Engineer: The target is hexitol phosphatase A: MSAHDAVFDRAFGAFLFDMDGTVLNSIAAAERIWSAWAVRHGVDVEAFLPTIHGVRAIDTITRLNLPGVDAEAQAAFITEAEIDDVEGIVEIPGAAKFLNSLPKDRWAMVTSAPRDLALRRMAAAGIPEPAVMITAEDVKAGKPDPAGYLLAAKRLGLEARDCLIFEDATVGIQAAEAAGAPLMIITTTHQHPLETAHATLASYAAVQVKVDNDGKLHLQNN

The starting minibinder is: NDEEDEEEEKELFSIAVKQQYALIDLADKLIEKYKLSKEEQLALYAIVDAFYIFAYSLLKATFSDDGLNEDAREKLLAHIAEVNKLIQ

Computed backbone of the complex, before any changes:
């Protein structure tokens, strides 16, 4: 049985969602801010921009190891700039309706974004606010470390292996694998077909959820 | 109190970021007007960035629960040393 078929053939205790690229599309907004920042700091924009997605701002800046750059101060600047620029941010097709169909206590958001930025982007895209939201501030190590997904499952009273993780970016996929959880890859923002053994989904409009008598979630094709 | 301090810190930080954007805009205009070289552009942005780092460090030091935050103090002193290199 393929990983795709297995996701549709079992029940889950909850769904755990990445934000950027998974429930909303913020790529253009992030790239506007980060490309301007890269130019000002002498960073090669073309090589740099692909590496930012799914990674906390502080981790991105720290990795560059730029002389004289205060990563904490720069991450704070980037966050404020992104809060002020949400132009073009929209939901991934069908995401808001899909999330609103879930029981409130059966899903969480796990994002590399700081909390204020996450709330601002979700509001811009019309994404409902989850009861459990894990943000950049909540973990010592960001994706690809599984800490955020493990924490989200714990706050829902579950083990990560009993949850389905929705992700789009390499570091988030790695975090889900390290958490030992089943994974659905959202491909809406991908420029090229992804070769993967994991299940993939291009639009939330293609699926729905059924809640069984035990309160478990079943993903179904429309 | 802690809520008033957090709100004041956020407000002052927002002002610092807006001032930084104004300085970046001025730098962009000077770069275009005088067709500055890549090296000159980076030097100008480094000066503009130094102002932001100084302001950020003062905010963190001012709103530390333990008085002057030792990490913020070290960052401030490092910033001053870096600025001194630039003016020599």
């Amino acid at each position: 049985m393929s990983a795709h078929d297995a996701v549709f053939d079992r029940a889950f205790g909850a769904f755990l969602f990445d934000m950027d690229g998974t429930v909303l599309n913020s790529i253009a907004a992030a790239e506007r801010i980060w490309s301007a920042w890269a130019v000002r700091h002498g960073v090669d924009v073309e090589a740099f921009l692909p590496t930012i997605h799914g990674v906390r701002a502080i981790d991105t800046i720290t990795r560059l190891n730029l002389p004289g750059v205060d990563a904490e101060a720069q991450a704070a600047f980037i966050t404020e700039a992104e809060i002020d620029d949400v132009e073009g941010i929209v939901e991934i097709p069908g995401a808001a309706k899909f999330l609103n169909s879930l029981p409130k206590d059966r899903w969480a958001m796990v994002t590399s974004a700081p909390r204020d930025l996450a709330l601002r982007r979700m509001a811009a895209a019309g994404i409902p606010e989850p009861a459990v939201m894990i943000t950049a501030e909540d973990v010592k190590a960001g994706k690809p470390d599984p800490a955020g997904y493990l924490l989200a499952a714990k706050r829902l009273g579950l083990e990560a292996r009993d949850c389905l993780i929705f992700e789009d970016a390499t570091v988030g996929i790695q975090a889900a694998e390290a958490a030992g959880a089943p994974l659905m890859i959202i491909t809406t923002t991908h420029q090229h077909p992804l070769e993967t053994a994991h299940a993939t989904l291009a639009s939330y409009a293609a699926v729905q959820v059924k809640v069984d008598n035990d309160g478990k979630l079943h993903l179904q094709n429309n | 109190n802690d809520e008033e301090d957090e709100e004041e810190e956020k407000e002052l930080f927002s002002i610092a970021v807006k001032q930084q954007y104004a300085l970046i805009d001025l730098a962009d205009k000077l770069i275009e007007k005088y067709k500055l070289s890549k090296e000159e552009q980076l030097a100008l942005y480094a000066i503009v960035d130094a102002f932001y780092i100084f302001a950020y460090s003062l905010l963190k030091a001012t709103f530390s629960d333990d008085g002057l935050n030792e990490d913020a103090r070290e960052k401030l002193l490092a910033h001053i040393a870096e600025v001194n290199k630039l003016i020599q």

Analyst: All structures and outcomes here are computed predictions, not measurements.

Engineer: If the starting binder acquires leucine in place of Asp49 and arginine in place of Tyr56, which way does binding move?

Analyst: Sharply downward, most likely. Both sit on the binder's second helix, where Asp49 hydrogen-bonds to the target's Gln74 and Tyr56 rests against its Glu72, Ala73 and Ala76. Leucine cannot make that bond, and arginine may cover alanines poorly, but the variant has no reliable pose to show which matters.

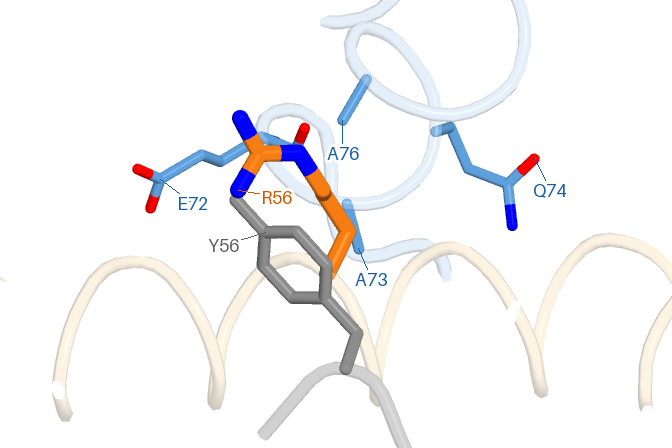
Arginine in place of Tyr56, overlaid on the starting pose near target Glu72, Ala73 and Ala76, with the old side chain gray, the new one orange and target residues blue. Here and below, any dashes link polar atoms that lie close in one sampled model; the description keeps to bonds found in a majority of the models.

Engineer: Label asparagine in place of Tyr52, with glutamine in place of Asp71, as gain, loss or neutral.

Analyst: A large predicted loss. Tyr52, on the second helix, packs against the target's Ala73 and Phe77 and hydrogen-bonds to the backbone there. Asparagine trades all that for a bond to target Gln74. Binder position 71, on the third helix, has no lasting contact either way, so the missing ring is the likelier cause.

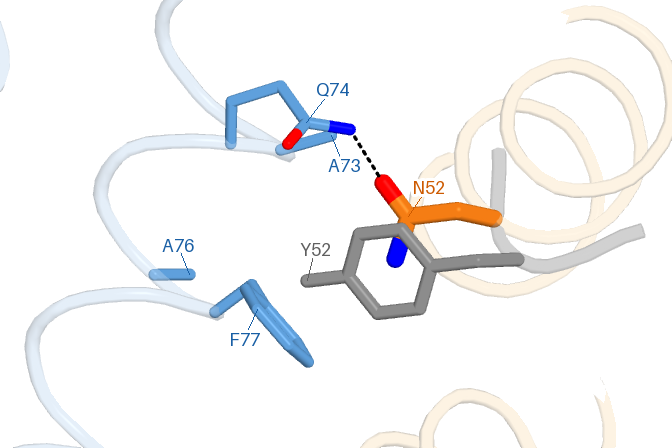
Asparagine in place of Tyr52, with target Ala73, Gln74 and Phe77.

Engineer: Would arginine in place of Gln20 and phenylalanine in place of Tyr52 improve on the incumbent, our best design so far?

Analyst: No, a major setback is predicted. Gln20, on the first helix, shares the target's Phe77 with Tyr52. One mutation brings a long, charged side chain to that ring, and the other removes a hydroxyl. With no trustworthy pose, this round cannot separate them.

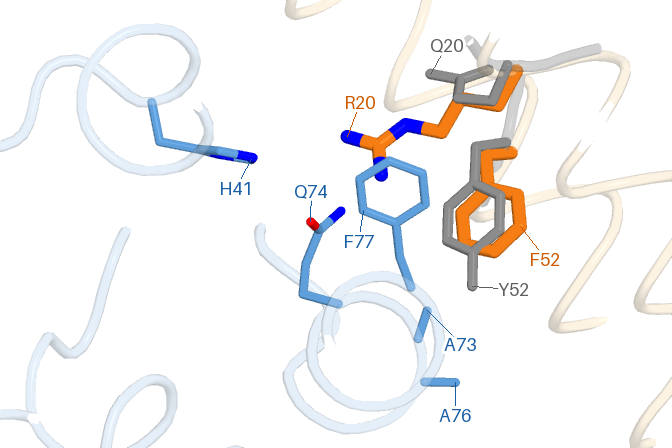
Phenylalanine in place of Tyr52 and arginine in place of Gln20, with target Ala73 and Phe77.

Engineer: Suppose we introduce tyrosine in place of Phe13 and aspartate in place of Tyr56. What happens?

Analyst: Predicted binding decreases steeply. Phe13, on the first helix, lies against the target's Ala76 and Glu80; tyrosine keeps only Glu80. Asp56 retains just Ala73 of its three target partners, and binder Tyr52 loses its backbone bond to that residue. A new salt bridge from binder Lys60 to target Glu72 apparently cannot make up for the lost packing.

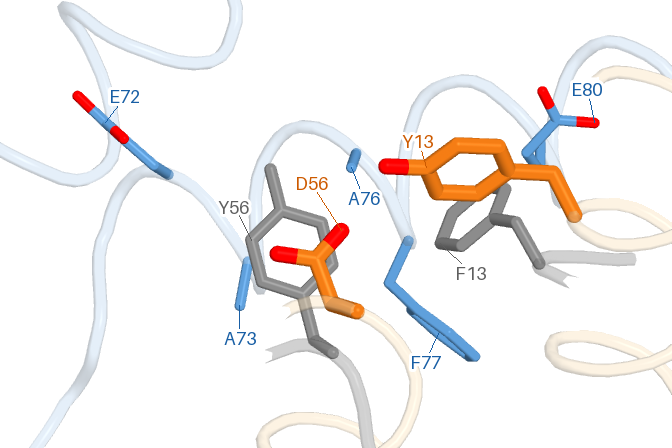
Aspartate in place of Tyr56 and tyrosine in place of Phe13, with target Glu72, Ala73, Ala76 and Glu80.

Engineer: True or false: leucine in place of Phe13 and arginine in place of Tyr45 weaken binding.

Analyst: True, it is predicted to weaken. Leu13 keeps the target's Glu80 but misses Ala76. On the second helix, Tyr45 packs against target Arg40, which the new arginine only grazes, perhaps because like charges repel. Binder Leu42 also leaves target Gly42. Either mutation could be responsible.

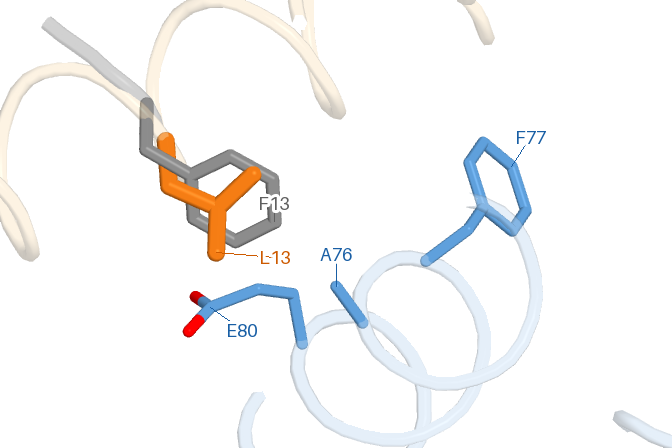
Leucine in place of Phe13, with target Ala76, Phe77 and Glu80.

Engineer: With phenylalanine in place of Tyr52 and leucine in place of Ile53, does the binder become less sticky?

Analyst: No, stickier in the prediction, and this becomes the incumbent. Phe52 still covers the target's Ala73 and Phe77, so the backbone bonding seems dispensable. Leu53 meets target Asp70 as isoleucine did, while binder Asp49 switches its hydrogen bond from target Gln74 to His41. Neither mutation can take sole credit, but suspicion for the third round now falls on Arg20.

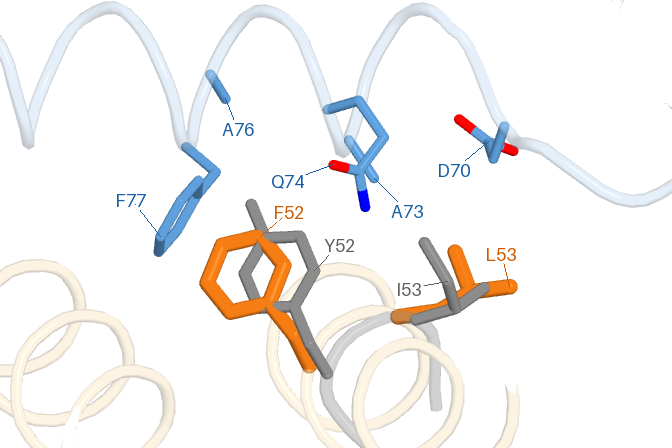
Phenylalanine in place of Tyr52 and leucine in place of Ile53, with target Asp70, Ala73 and Phe77.

Engineer: If this incumbent acquires glutamine in place of Phe13 and glycine in place of Asp49, where does binding go?

Analyst: Far downward, most likely. Gln13 merely brushes the target's Ala76 and Glu80, where the ring packed, and Gly49 has no side chain to bond with target His41. Glycine may also loosen the helix.

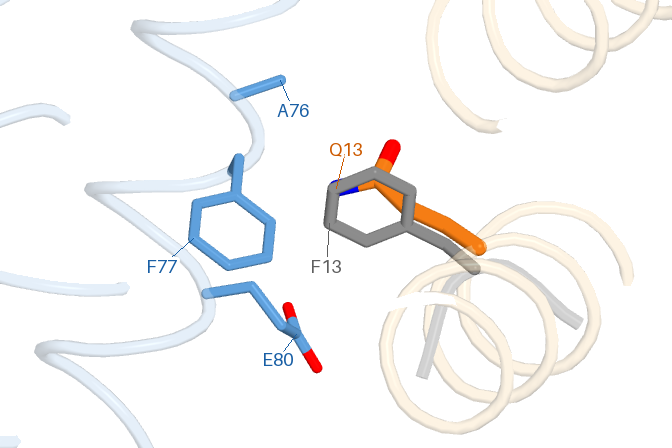
Glutamine in place of Phe13, with target Ala76, Phe77 and Glu80.

Engineer: Gain, loss or neutral: phenylalanine in place of Tyr45 and aspartate in place of Leu53?

Analyst: A predicted loss. Phe45 still lies against the target's Arg40. Asp53 keeps target Asp70, adds packing on Ala73, and hydrogen-bonds to Gln74 and the Asp70 backbone. Binder Ile24 also picks up target Phe77. These richer contacts don't explain the decline.

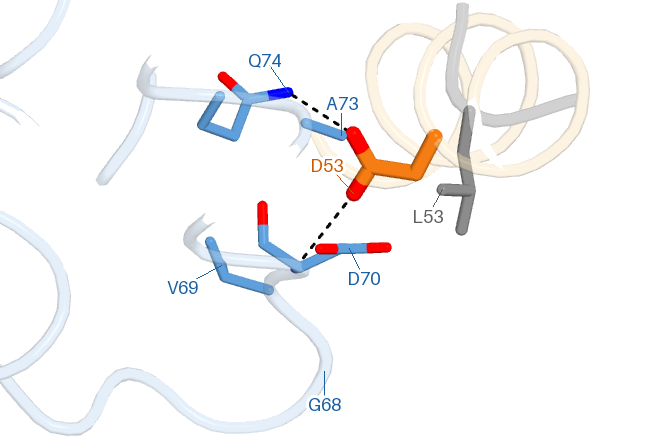
Aspartate in place of Leu53, with target Asp70, Ala73 and Gln74.

Engineer: Would arginine in place of Tyr21, with phenylalanine in place of Tyr45, be an improvement?

Analyst: No, a large predicted setback. Tyr21, on the first helix, spans the target's Phe77 and Ala81, while arginine holds only Phe77. A ring plausibly suits that nonpolar patch better. Phe45 keeps target Arg40, but having appeared in two declining variants, it cannot be cleared.

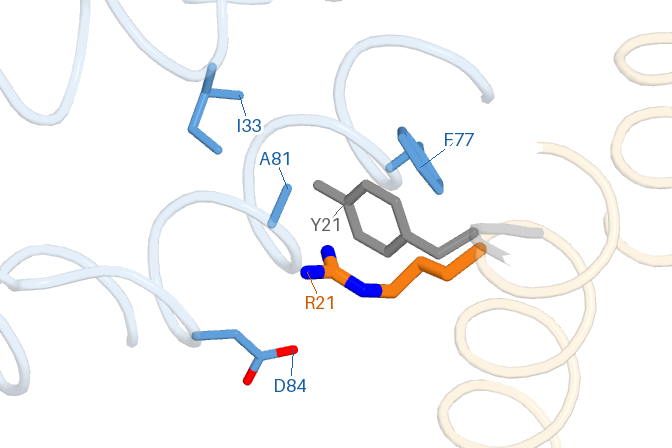
Arginine in place of Tyr21, with target Phe77 and Ala81.

Engineer: What happens with arginine in place of Lys10 and tryptophan in place of Leu53?

Analyst: Predicted binding stays about level, so the incumbent stands. Lys10, on the first helix, forms a salt bridge with the target's Asp116, which arginine does not maintain. Trp53 rests on target Asp70 as leucine did. Unless the effects cancel, the bridge matters little and position 53 has room for bulk.

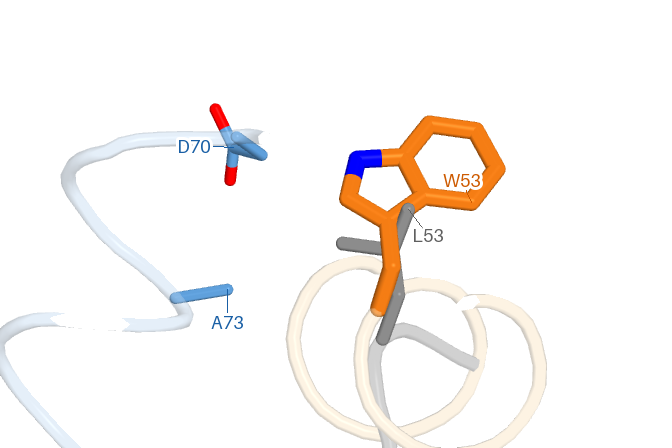
Tryptophan in place of Leu53, with target Asp70 and Ala73.

Engineer: True or false: threonine in place of Phe52 and phenylalanine in place of Tyr56 make a weaker binder.

Analyst: True, much weaker by prediction. Thr52 loses the target's Phe77 and hardly reaches Ala73. Phe56 keeps target Ala73 but trades Glu72 and Ala76 for Asp70. Binder Phe13 and Val17 both leave target Glu80, and Val17 leaves Phe77 too, despite new bonds from binder Gln20 and Asp49 to target Gln74. The binder seems to shift, possibly for want of a ring at 52.

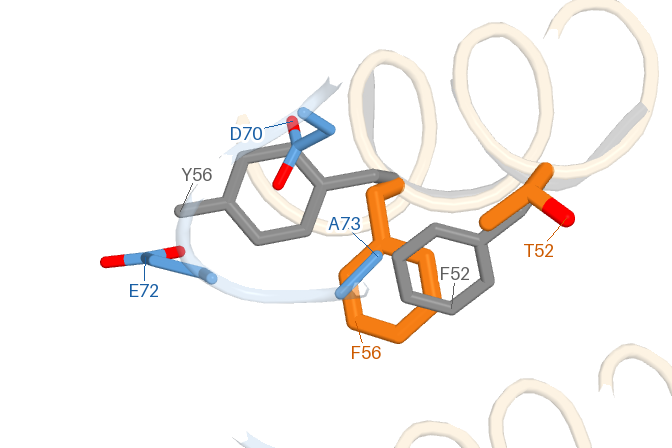
Phenylalanine in place of Tyr56 and threonine in place of Phe52, with the old binder overlaid on the new pose near target Asp70, Glu72 and Ala73.

Engineer: Is the binder less sticky with aspartate in place of Phe13 and tryptophan in place of Phe52?

Analyst: Yes, far less sticky in the model. No dependable pose emerges. Aspartate could put a negative charge beside the target's Glu80, where a ring used to pack, and tryptophan may be too large for the spot on target Ala73 and Phe77. Both explanations are inferences.

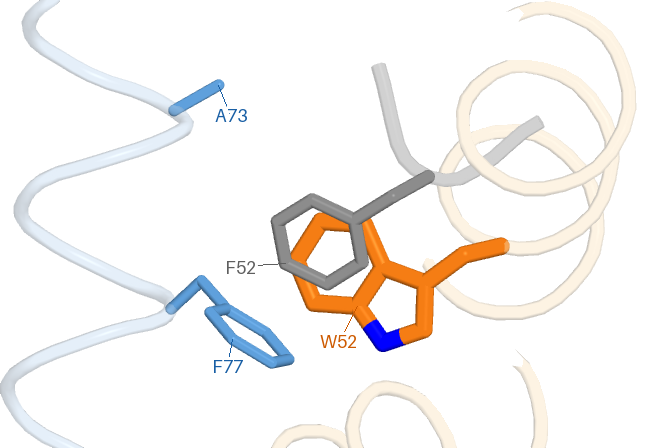
Tryptophan in place of Phe52, overlaid on the incumbent's pose near target Ala73 and Phe77.

Engineer: If the incumbent acquires alanine in place of Ser14 and lysine in place of Glu32, which way does binding move?

Analyst: Probably nowhere; the prediction is about flat, and the incumbent stays. Both are on the first helix. Position 14 only skims the target's Glu80 with either side chain, and position 32 holds no steady contact with either charge, so there is little to disturb.

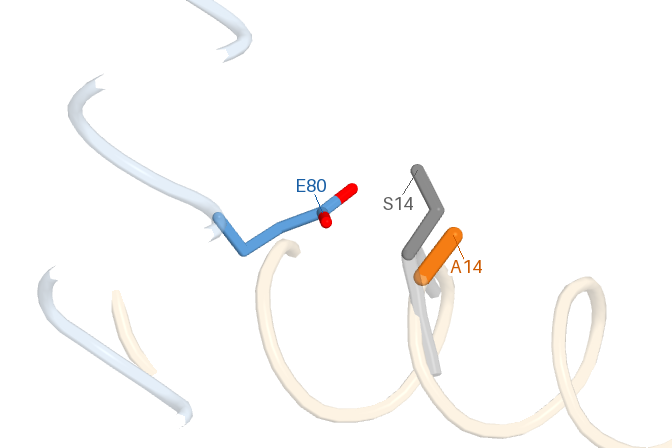
Alanine in place of Ser14, with target Glu80.

Engineer: How would you label aspartate in place of Lys10 with arginine in place of Gln20?

Analyst: A heavy predicted loss. Again there is no credible pose. Asp10 would present a like charge to the target's Asp116, Lys10's partner. Arg20 may crowd target Phe77, where glutamine packed, or be repelled by target Arg40. Both variants carrying Arg20 fare this way, though neither isolates it.

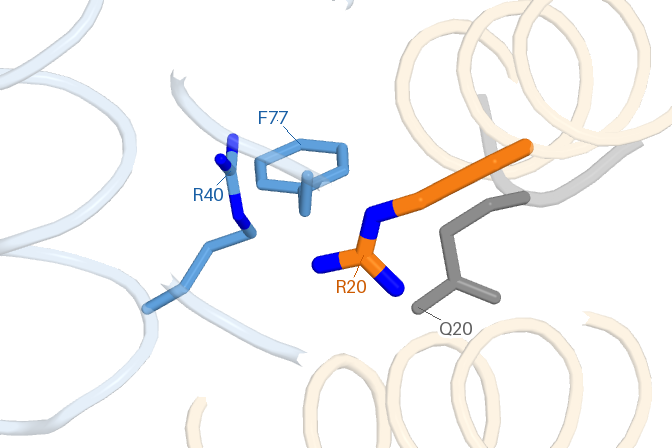
Arginine in place of Gln20, with target Arg40 and Phe77.

Engineer: Would alanine in place of Gln20 and glutamate in place of Leu53 improve on the incumbent?

Analyst: Yes, a predicted improvement, and both carry forward. Ala20 still packs against the target's Phe77, so a methyl group appears sufficient. Glu53 keeps target Asp70, adds Ala73, and hydrogen-bonds to Gln74 and the Asp70 backbone. Binder Asp49 regains target Gln74 while keeping His41. Asp53 made the same contacts as Glu53 in a variant that declined, so the difference may lie in glutamate's longer reach or in the accompanying mutations.

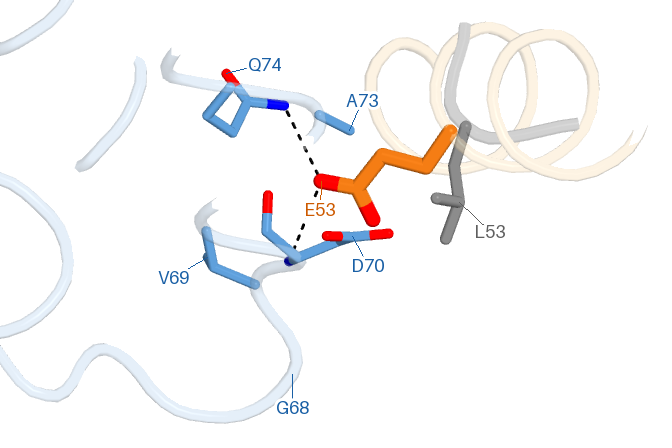
Glutamate in place of Leu53, with target Asp70, Ala73 and Gln74.

Engineer: Which design is best overall?

Analyst: That one, with Ala20, Phe52 and Glu53. It has a confidently modelled interface and is predicted to bind far better than the start: NDEEDEEEEKELFSIAVKQAYALIDLADKLIEKYKLSKEEQLALYAIVDAFFEFAYSLLKATFSDDGLNEDAREKLLAHIAEVNKLIQ

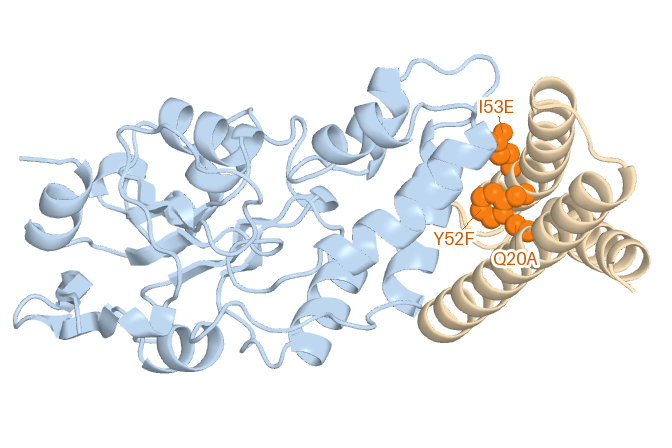
The whole final complex, with the target pale blue, the binder pale orange and side chains that differ from the start as orange spheres.

Engineer: What does this target want from a binder?

Analyst: The predictions favor broad packing along the target helix from Glu72 to Ala81. On the binder, that means rings: Phe13 over Ala76 and Glu80, Tyr21 over Phe77 and Ala81, Phe52 over Ala73 and Phe77, and Tyr56 over Glu72, Ala73 and Ala76. Small, nonpolar Val17 and Ala20 fill in around target Phe77, while binder Ile24 and Tyr45 meet target Arg40, and Leu42 covers target His41 and Gly42.

Hydrogen bonds complete the site, from binder Asp49 to target His41 and Gln74, and from binder Glu53 to target Gln74 and the Asp70 backbone. Position 53 also accepts nonpolar side chains.

The predictions disfavor trading those rings for small or charged residues, placing arginine at 20, and removing the acid at 49. Since mutations come in pairs, each single preference remains an inference.